The target is a Roadblock/LAMTOR2 domain-containing protein from Ammoniphilus oxalaticus. Its site is a patch of β-sheet and adjoining loops, where exposed hydrophobic side chains lie among charged ones.

Target sequence: MVLLDEPIASVAVSRSNGSGDMNLNLLASFKDEATKAMFKEAITSAKKGVSKFAQTMPDYDVMIKYKGGLPIHAIHLWLGEKNERSVLVYMTEDQEAFLTTSKATNQLRKVLLEEERN

Starting 93-residue minibinder: MIDLKKYLKEIREDLKKYLKKKGIEVSAKKVIVMREDDTLIGFLTFKEKSEAIEFKKFVEEKLKKKIIQVKIGEFDFPNKKRYQVEVDAPENQ

Structure prediction before any mutation:
Amino acid sequence: MVLLDEPIASVAVSRSNGSGDMNLNLLASFKDEATKAMFKEAITSAKKGVSKFAQTMPDYDVMIKYKGGLPIHAIHLWLGEKNERSVLVYMTEDQEAFLTTSKATNQLRKVLLEEERN
Amino acid sequence: MIDLKKYLKEIREDLKKYLKKKGIEVSAKKVIVMREDDTLIGFLTFKEKSEAIEFKKFVEEKLKKKIIQVKIGEFDFPNKKRYQVEVDAPENQ
């Protein structure tokens, strides 16, 4: 899955409230370098694939804002179970699903489920 | 308080009607709004620059003093040009 070759300013995450819409009540806005790098690796390592989950409501909406302003990348996330793959779809180009690595799922689960508990 | 998503959806529908008369189908399928601090950031992504230019004109006319700025960005995605219109508005205006 492709992101811009630009430094990421922030990764904003909300619980999805429906396909095509973003929930303005953010779960978190990540600005620390380690978490931004984890999201970047999880997204850029994802490979085009087929998923039955792409027909359901996503778990999260992820907004990648780059340093230097434009553009903004908006991504639907279906978070997999531990050691499974997660599904990513560009919100603006929702024709193709991308499957994360299982390692990326485990890293995403650690970050996002901890935010849900707080 | 401005409902930026509602306004941008309405403006996109107005653009659809305008461009339909010219045989052009509007390619932006989503209106996306995020919040950053006290600012709402709305954006649409178009396949053609001319759509983005016309949308920006409609936003400027219809929202005038309600917005901070409206700008067009160009990027490759993944191997195709795309044109994003970003509209920034104060959340508490």

The binder initially lays Ile32, Met34 and Phe43 over a surface formed by target Met63, Ile72, Ala74 and Met91, with salt bridges to target Asp21, Lys65, Glu93 and Asp94 around it. All structures and binding effects here are computed, reflecting how a model judges the interface, and none is measured. Each candidate carries replacements in the binder and is compared with the baseline, the best design so far.

## Candidate 1

The pair p.Lys71Arg and p.Asp76Asn is predicted to stabilize the complex. Arg71 rests against target Leu70 as the lysine did, while Asn76 gives up a glancing contact with target Leu4. Binder Glu36 gains a hydrogen bond to target Ser10, but these shifts do not clearly explain the gain. Both replacements enter the baseline.

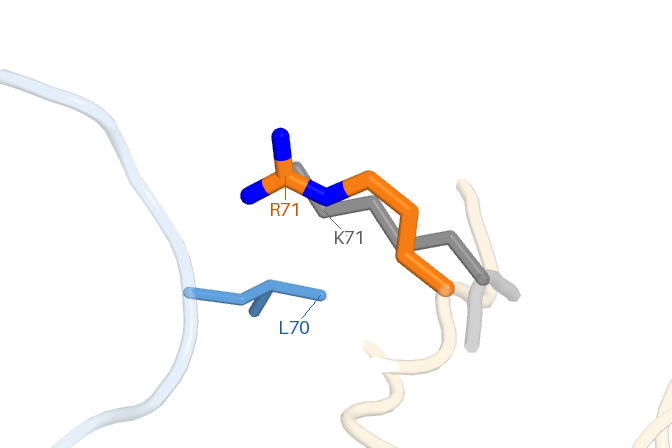
The site of p.Lys71Arg, with the old side chain in gray, the new one in orange and target Leu70 in blue. Dashes in these pictures mark polar contacts in a single prediction; a bond that most other predictions lack is treated as absent in the text.

## Candidate 2

Together, p.Arg35Leu, p.Asp37Ser, p.Phe43Arg and p.Glu86Tyr are predicted to destabilize the complex severely, and the binder cannot be placed reliably. In the baseline, Phe43 covers target Ile72 and Ala74, while Arg35 hydrogen-bonds to target Asn25 and the Leu24 backbone. Putting a charge on that hydrophobic surface and removing those donors could both be costly.

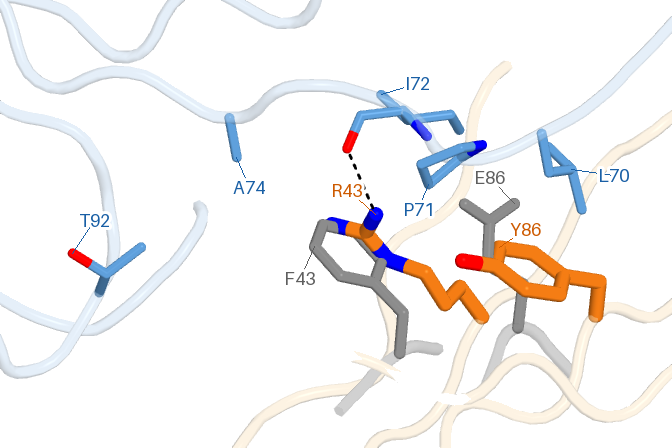
p.Glu86Tyr and p.Phe43Arg near target Leu70, Pro71, Ile72 and Ala74.

## Candidate 3

Combining p.Met34Phe, p.Arg35Glu, p.Arg71Asp and p.Phe77Tyr gives a large predicted destabilization. Phe34 reaches more of the target than methionine did, adding Ala12 and Lys65. However, Glu35 loses the arginine's hydrogen bonds, and Asp71 only grazes target Leu70. Wider contact at one position evidently does not rescue the set.

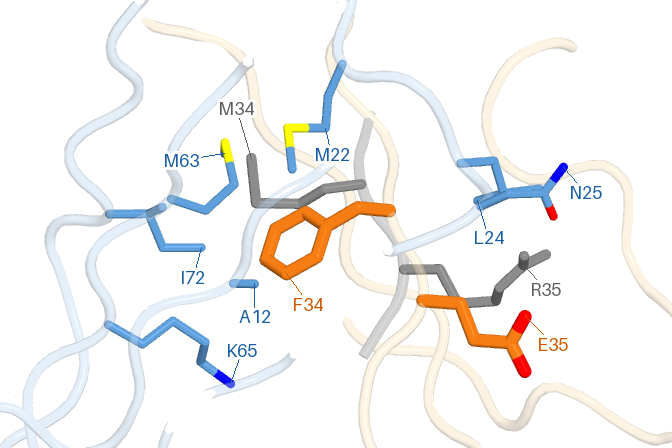
p.Met34Phe and p.Arg35Glu with target Ala12, Leu24, Asn25, Met63 and Lys65.

## Candidate 4

With p.Lys5His and p.Val31Leu, the complex is predicted to be less stable. On the first helix, His5 trades a salt bridge with target Asp21 for packing against target Met22, and Leu31 merely brushes both. Binder Arg35 also loses its hydrogen bond to target Asn25. Either polar loss could contribute.

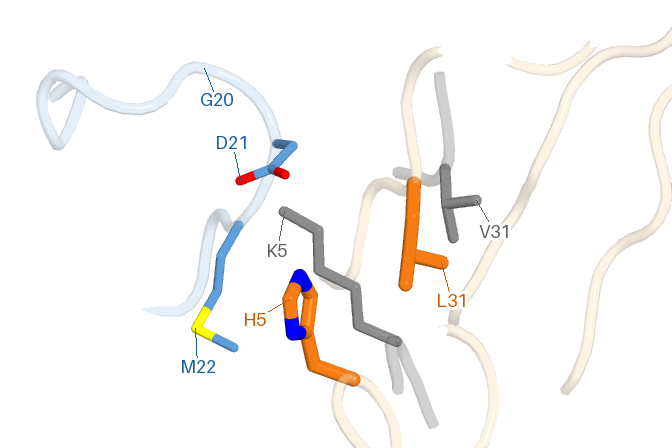
p.Lys5His and p.Val31Leu beside target Gly20, Asp21 and Met22.

## Candidate 5

The set p.Glu36Asp, p.Leu40Phe, p.Arg71Glu and p.Ile72Leu is predicted to destabilize the complex. Asp36 hydrogen-bonds to target Ser10 and Ser29 but lacks the bridge to target Lys65. Phe40 now packs against target Leu24, while binder Arg35 stops doing so, suggesting competition for that surface. Glu71 and Leu72 scarcely reach target Leu70.

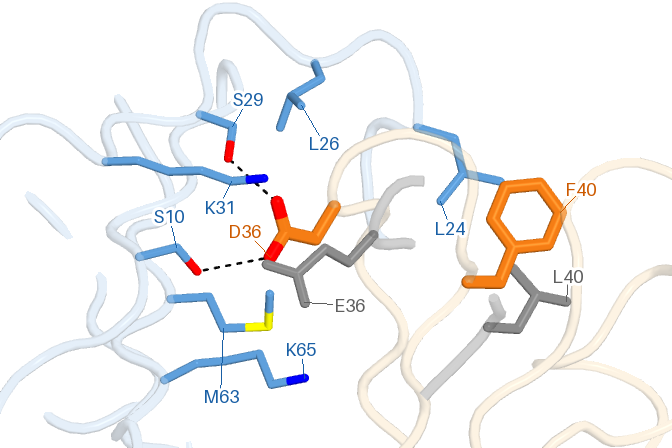
p.Glu36Asp and p.Leu40Phe with target Ser10, Leu24, Ser29 and Lys65.

## Candidate 6

Pairing p.Lys30Arg with p.Glu36Asp leaves predicted stability essentially unchanged. Arg30 keeps the hydrogen bond to the target Met91 backbone and adds packing there, but loses the bridge to target Asp94. Asp36 this time holds target Lys65, so the shorter acid can span that gap. The baseline stands.

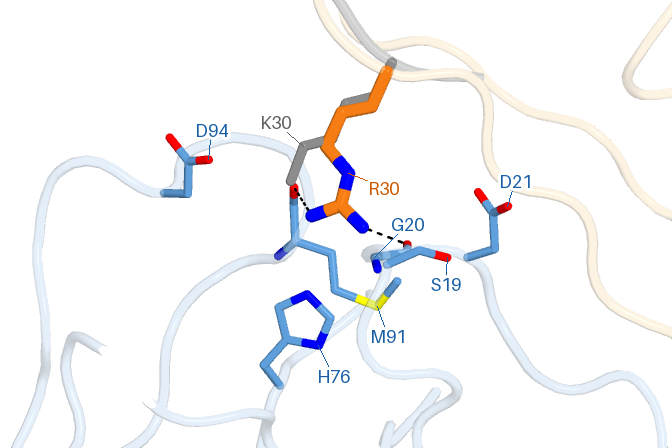
p.Lys30Arg near target His76, Met91 and Asp94.

## Candidate 7

Predicted stability falls with p.Met34Tyr, p.Leu40Met, p.Ile41Lys and p.Glu86Ile. Tyr34 keeps the methionine's partners, and Ile86 retains packing but cannot hydrogen-bond to the target Ile72 backbone. Lys41 leaves target Ile72 and sits beside target Lys65, a likely repulsion. As Met40 settles on target Leu24, binder Arg35 again loses its hold there.

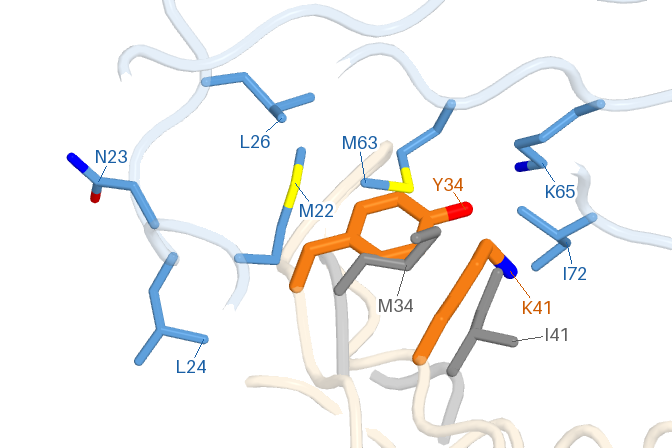
p.Met34Tyr and p.Ile41Lys among target Met22, Met63, Lys65 and Ile72.

## Candidate 8

Introducing p.Met34Ile, p.Arg35Ala, p.Phe77Val and p.Glu86Trp is predicted to destabilize the complex greatly, leaving no trustworthy binding geometry. Shorter side chains replace those that reached target Met63, Leu24 and Tyr90, while a bulky indole replaces the glutamate beside target Pro71. Lost packing and crowding are both plausible causes.

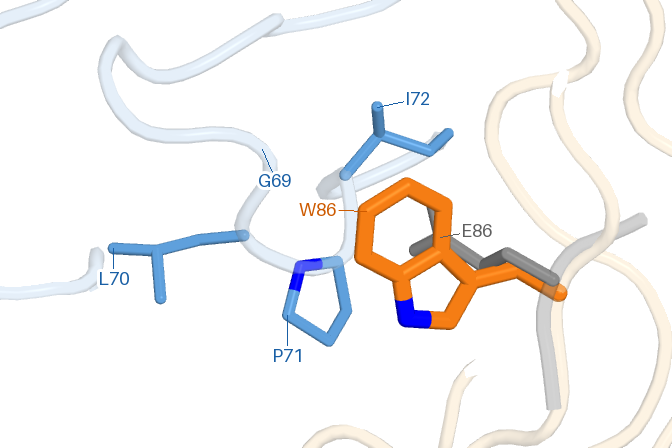
p.Glu86Trp beside target Gly69, Leu70, Pro71 and Ile72.

## Candidate 9

The combination of p.Lys16Glu, p.Glu36Asp, p.Pro78Phe and p.Glu86Arg is predicted to stabilize the complex greatly. Where the loop proline made no lasting contact, Phe78 packs against target Val2, Tyr90 and Phe98, a hydrophobic cluster well suited to an aromatic ring. Arg86 hydrogen-bonds to the target Gly69 backbone, Asp36 keeps the bridge to target Lys65, and Glu16 stays off the interface. Phe78 looks important, though it is not isolated here. All four are carried forward.

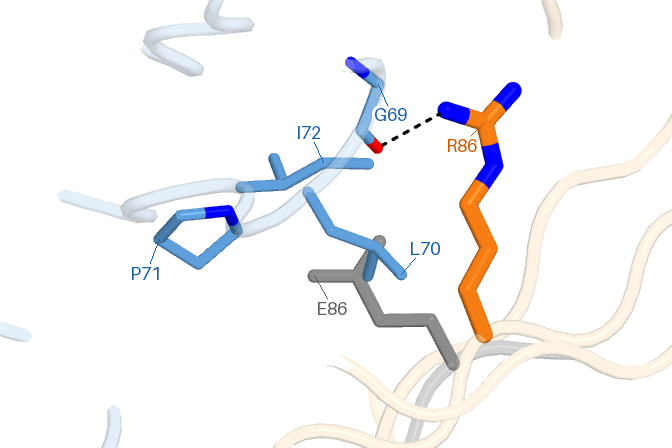
p.Glu86Arg beside target Gly69, Leu70, Pro71 and Ile72.

## Candidate 10

A large predicted destabilization follows p.Phe43Met and p.Arg82His. Met43 still touches target Ile72 but misses Ala74, which the broad ring covered. His82, shorter than arginine and mostly uncharged, loses the salt bridge to target Glu93. The pair cannot tell us which loss matters more.

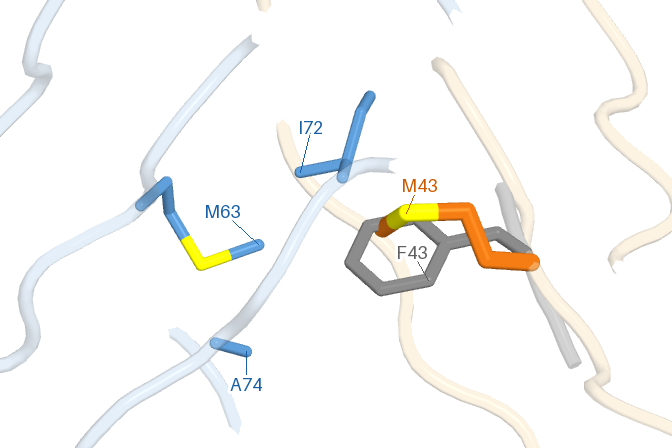
p.Phe43Met over target Met63, Ile72 and Ala74.

## Candidate 11

With p.Met34Ser, p.Arg71Ile, p.Phe75Ile and p.Gln84Ile, the complex is predicted to be far less stable, and its arrangement becomes uncertain. Serine is probably too small and polar to cover target Met63 and Ile72. The isoleucines also remove the ring lying against target Leu4 and Pro71 and the amide bonded to the target Ile72 backbone.

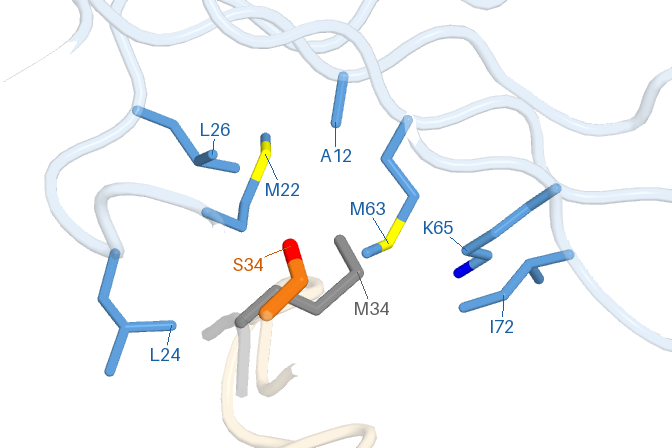
p.Met34Ser near target Met63, Lys65 and Ile72.

## Candidate 12

Making p.Lys30Gln, p.Ile32Met, p.Phe43Ser and p.Asn76Val is predicted to destabilize the complex sharply, with no dependable placement of the binder. Lys30 and Asn76 only skim the target in the baseline, whereas Ile32 packs against target Met91 and Thr92 and Phe43 against target Ile72 and Ala74. Disturbing that central packing is the likelier cause.

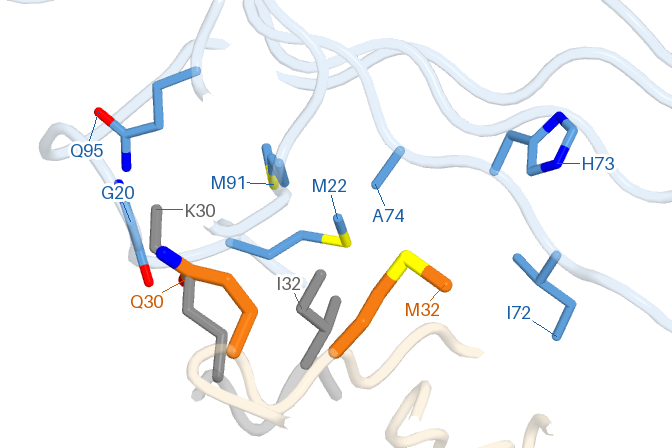
p.Ile32Met and p.Lys30Gln near target Gly20, Met22, Met91 and Gln95.

## Candidate 13

The replacements p.Arg71Ser and p.Phe78Met are predicted to destabilize the complex. Met78 retains target Phe98 and reaches target Lys48, but leaves Val2 and Tyr90. Position 71 makes only light contact before and after, so the loss is consistent with the ring at 78 filling the cluster better than a flexible chain.

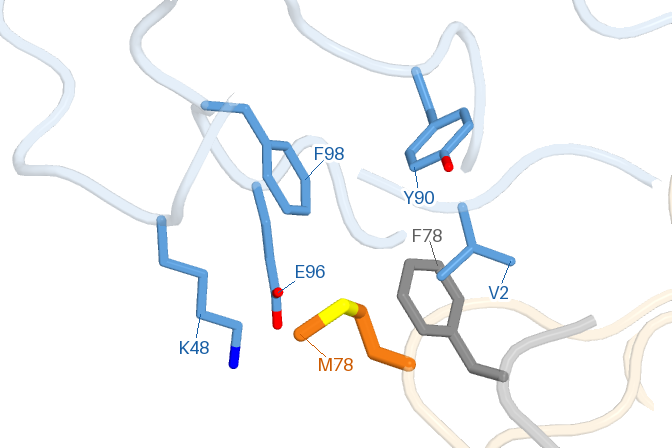
p.Phe78Met with target Val2, Lys48, Tyr90 and Phe98.

## Candidate 14

Predicted stability drops steeply with p.Ile32His, p.Gly73Leu, p.Phe75Tyr and p.Arg86Met. His32 gains a hydrogen bond to the target Gly20 backbone but loses Thr92. Tyr75 loses target Leu4, and Met86 gives up the bond to target Gly69. Leu73 adds packing on target Leu70 and Pro71, though bulk in place of glycine may shift neighboring side chains.

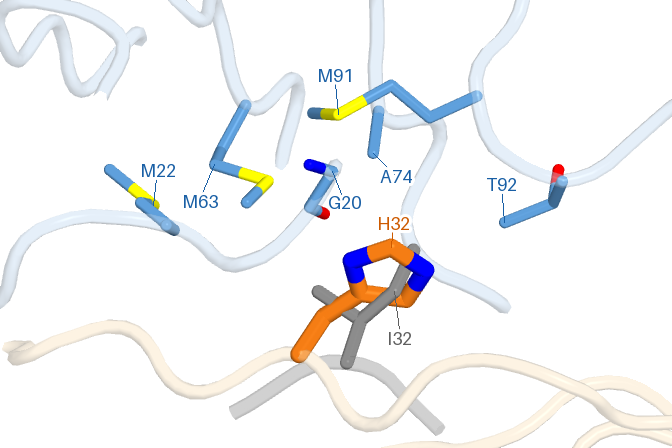
p.Ile32His among target Gly20, Met22, Met91 and Thr92.

## Candidate 15

Together, p.Lys5Ala, p.Lys30Arg, p.Lys66Tyr and p.Arg86Leu are predicted to stabilize the complex. Where lysine made only fleeting contact, Arg30 hydrogen-bonds to target His76 and the Gly18 and Gly20 backbones, as suits a guanidinium with several donors. The same replacement was in neutral candidate 6, so context may matter. Leu86 keeps the packing on target Leu70 and Ile72 without the hydrogen bond, and Tyr66 stays clear of the target. Ala5 gives up the bridge to target Asp21, which binder Lys9 still engages. All four join the baseline.

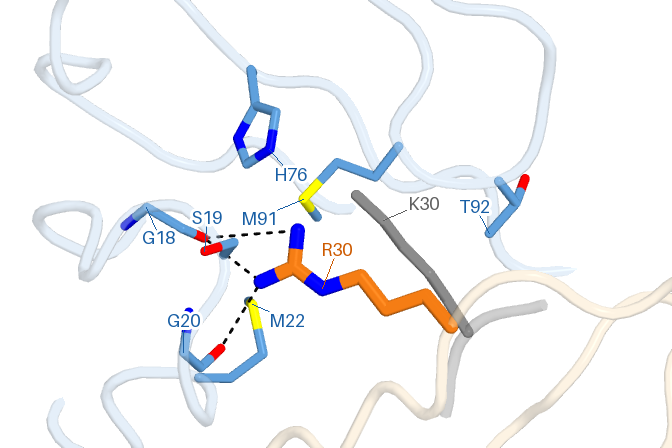
p.Lys30Arg with target Gly18, Ser19, Gly20 and His76.

## Candidate 16

The set p.Arg30Lys, p.Met34Phe, p.Phe77Tyr and p.Phe78Asn is predicted to destabilize the complex strongly. Lys30 bonds to the target Ser19 and Met91 backbones instead of the arginine's partners. Phe34 adds no new contact, and Tyr77 loses target His73. Asn78 exchanges the whole hydrophobic cluster for a hydrogen bond to target Glu96, probably a poor trade.

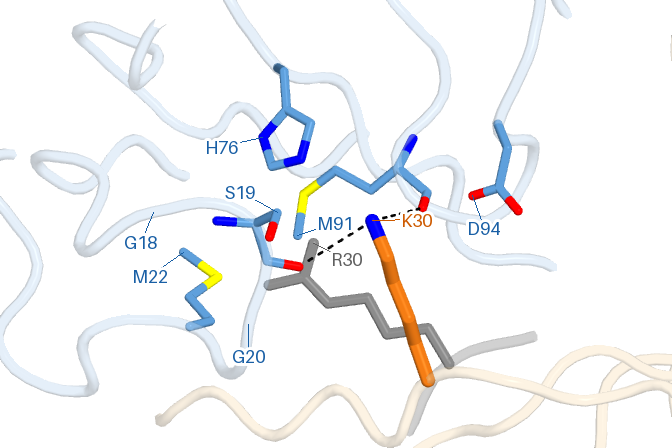
p.Arg30Lys near target Gly18, Ser19, Gly20, His76 and Met91.

## What the target asks of a binder

The best design is candidate 15, which builds on candidates 1 and 9. Its interface is modelled with confidence, and it is predicted to form a far more stable complex than the starting binder.

Final sequence: MIDLAKYLKEIREDLEKYLKKKGIEVSAKRVIVMRDDDTLIGFLTFKEKSEAIEFKKFVEEKLKKYIIQVRIGEFNFFNKKRYQVLVDAPENQ

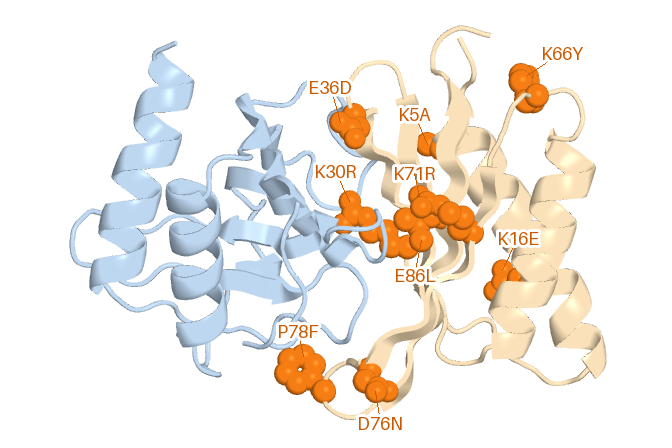
The final complex, with the target in pale blue, the binder in pale orange and side chains that differ from the start as orange spheres.

The predictions favor a hydrophobic center, with binder Ile32 against target Met91 and Thr92, Met34 over Met63 and Ile72, and Phe43 over Ile72 and Ala74. They favor phenylalanines alongside it: binder Phe75 on target Leu4 and Pro71, Phe77 on His73 and Tyr90, and Phe78 in the cluster of Val2, Tyr90 and Phe98. Binder position 86 accommodates leucine or arginine against target Leu70 and Ile72.

Around this center, the favored side chains donate hydrogen bonds to the target backbone: binder Arg30 to Gly18 and Gly20, Arg35 to Leu24, Arg71 to Gly68, and Gln84 to Ile72. Complementary charges complete the rim, pairing binder Lys9, Lys29 and Arg82 with target Asp21, Asp94 and Glu93, and binder Asp36 with target Lys65.

The predictions disfavor replacing binder Met34, Arg35 or Phe43, giving up the ring at 78, putting an acid at 71, or placing a lysine at 41 beside target Lys65. Since every candidate combines replacements, these preferences are inferred from groups, and no single residue's contribution is established.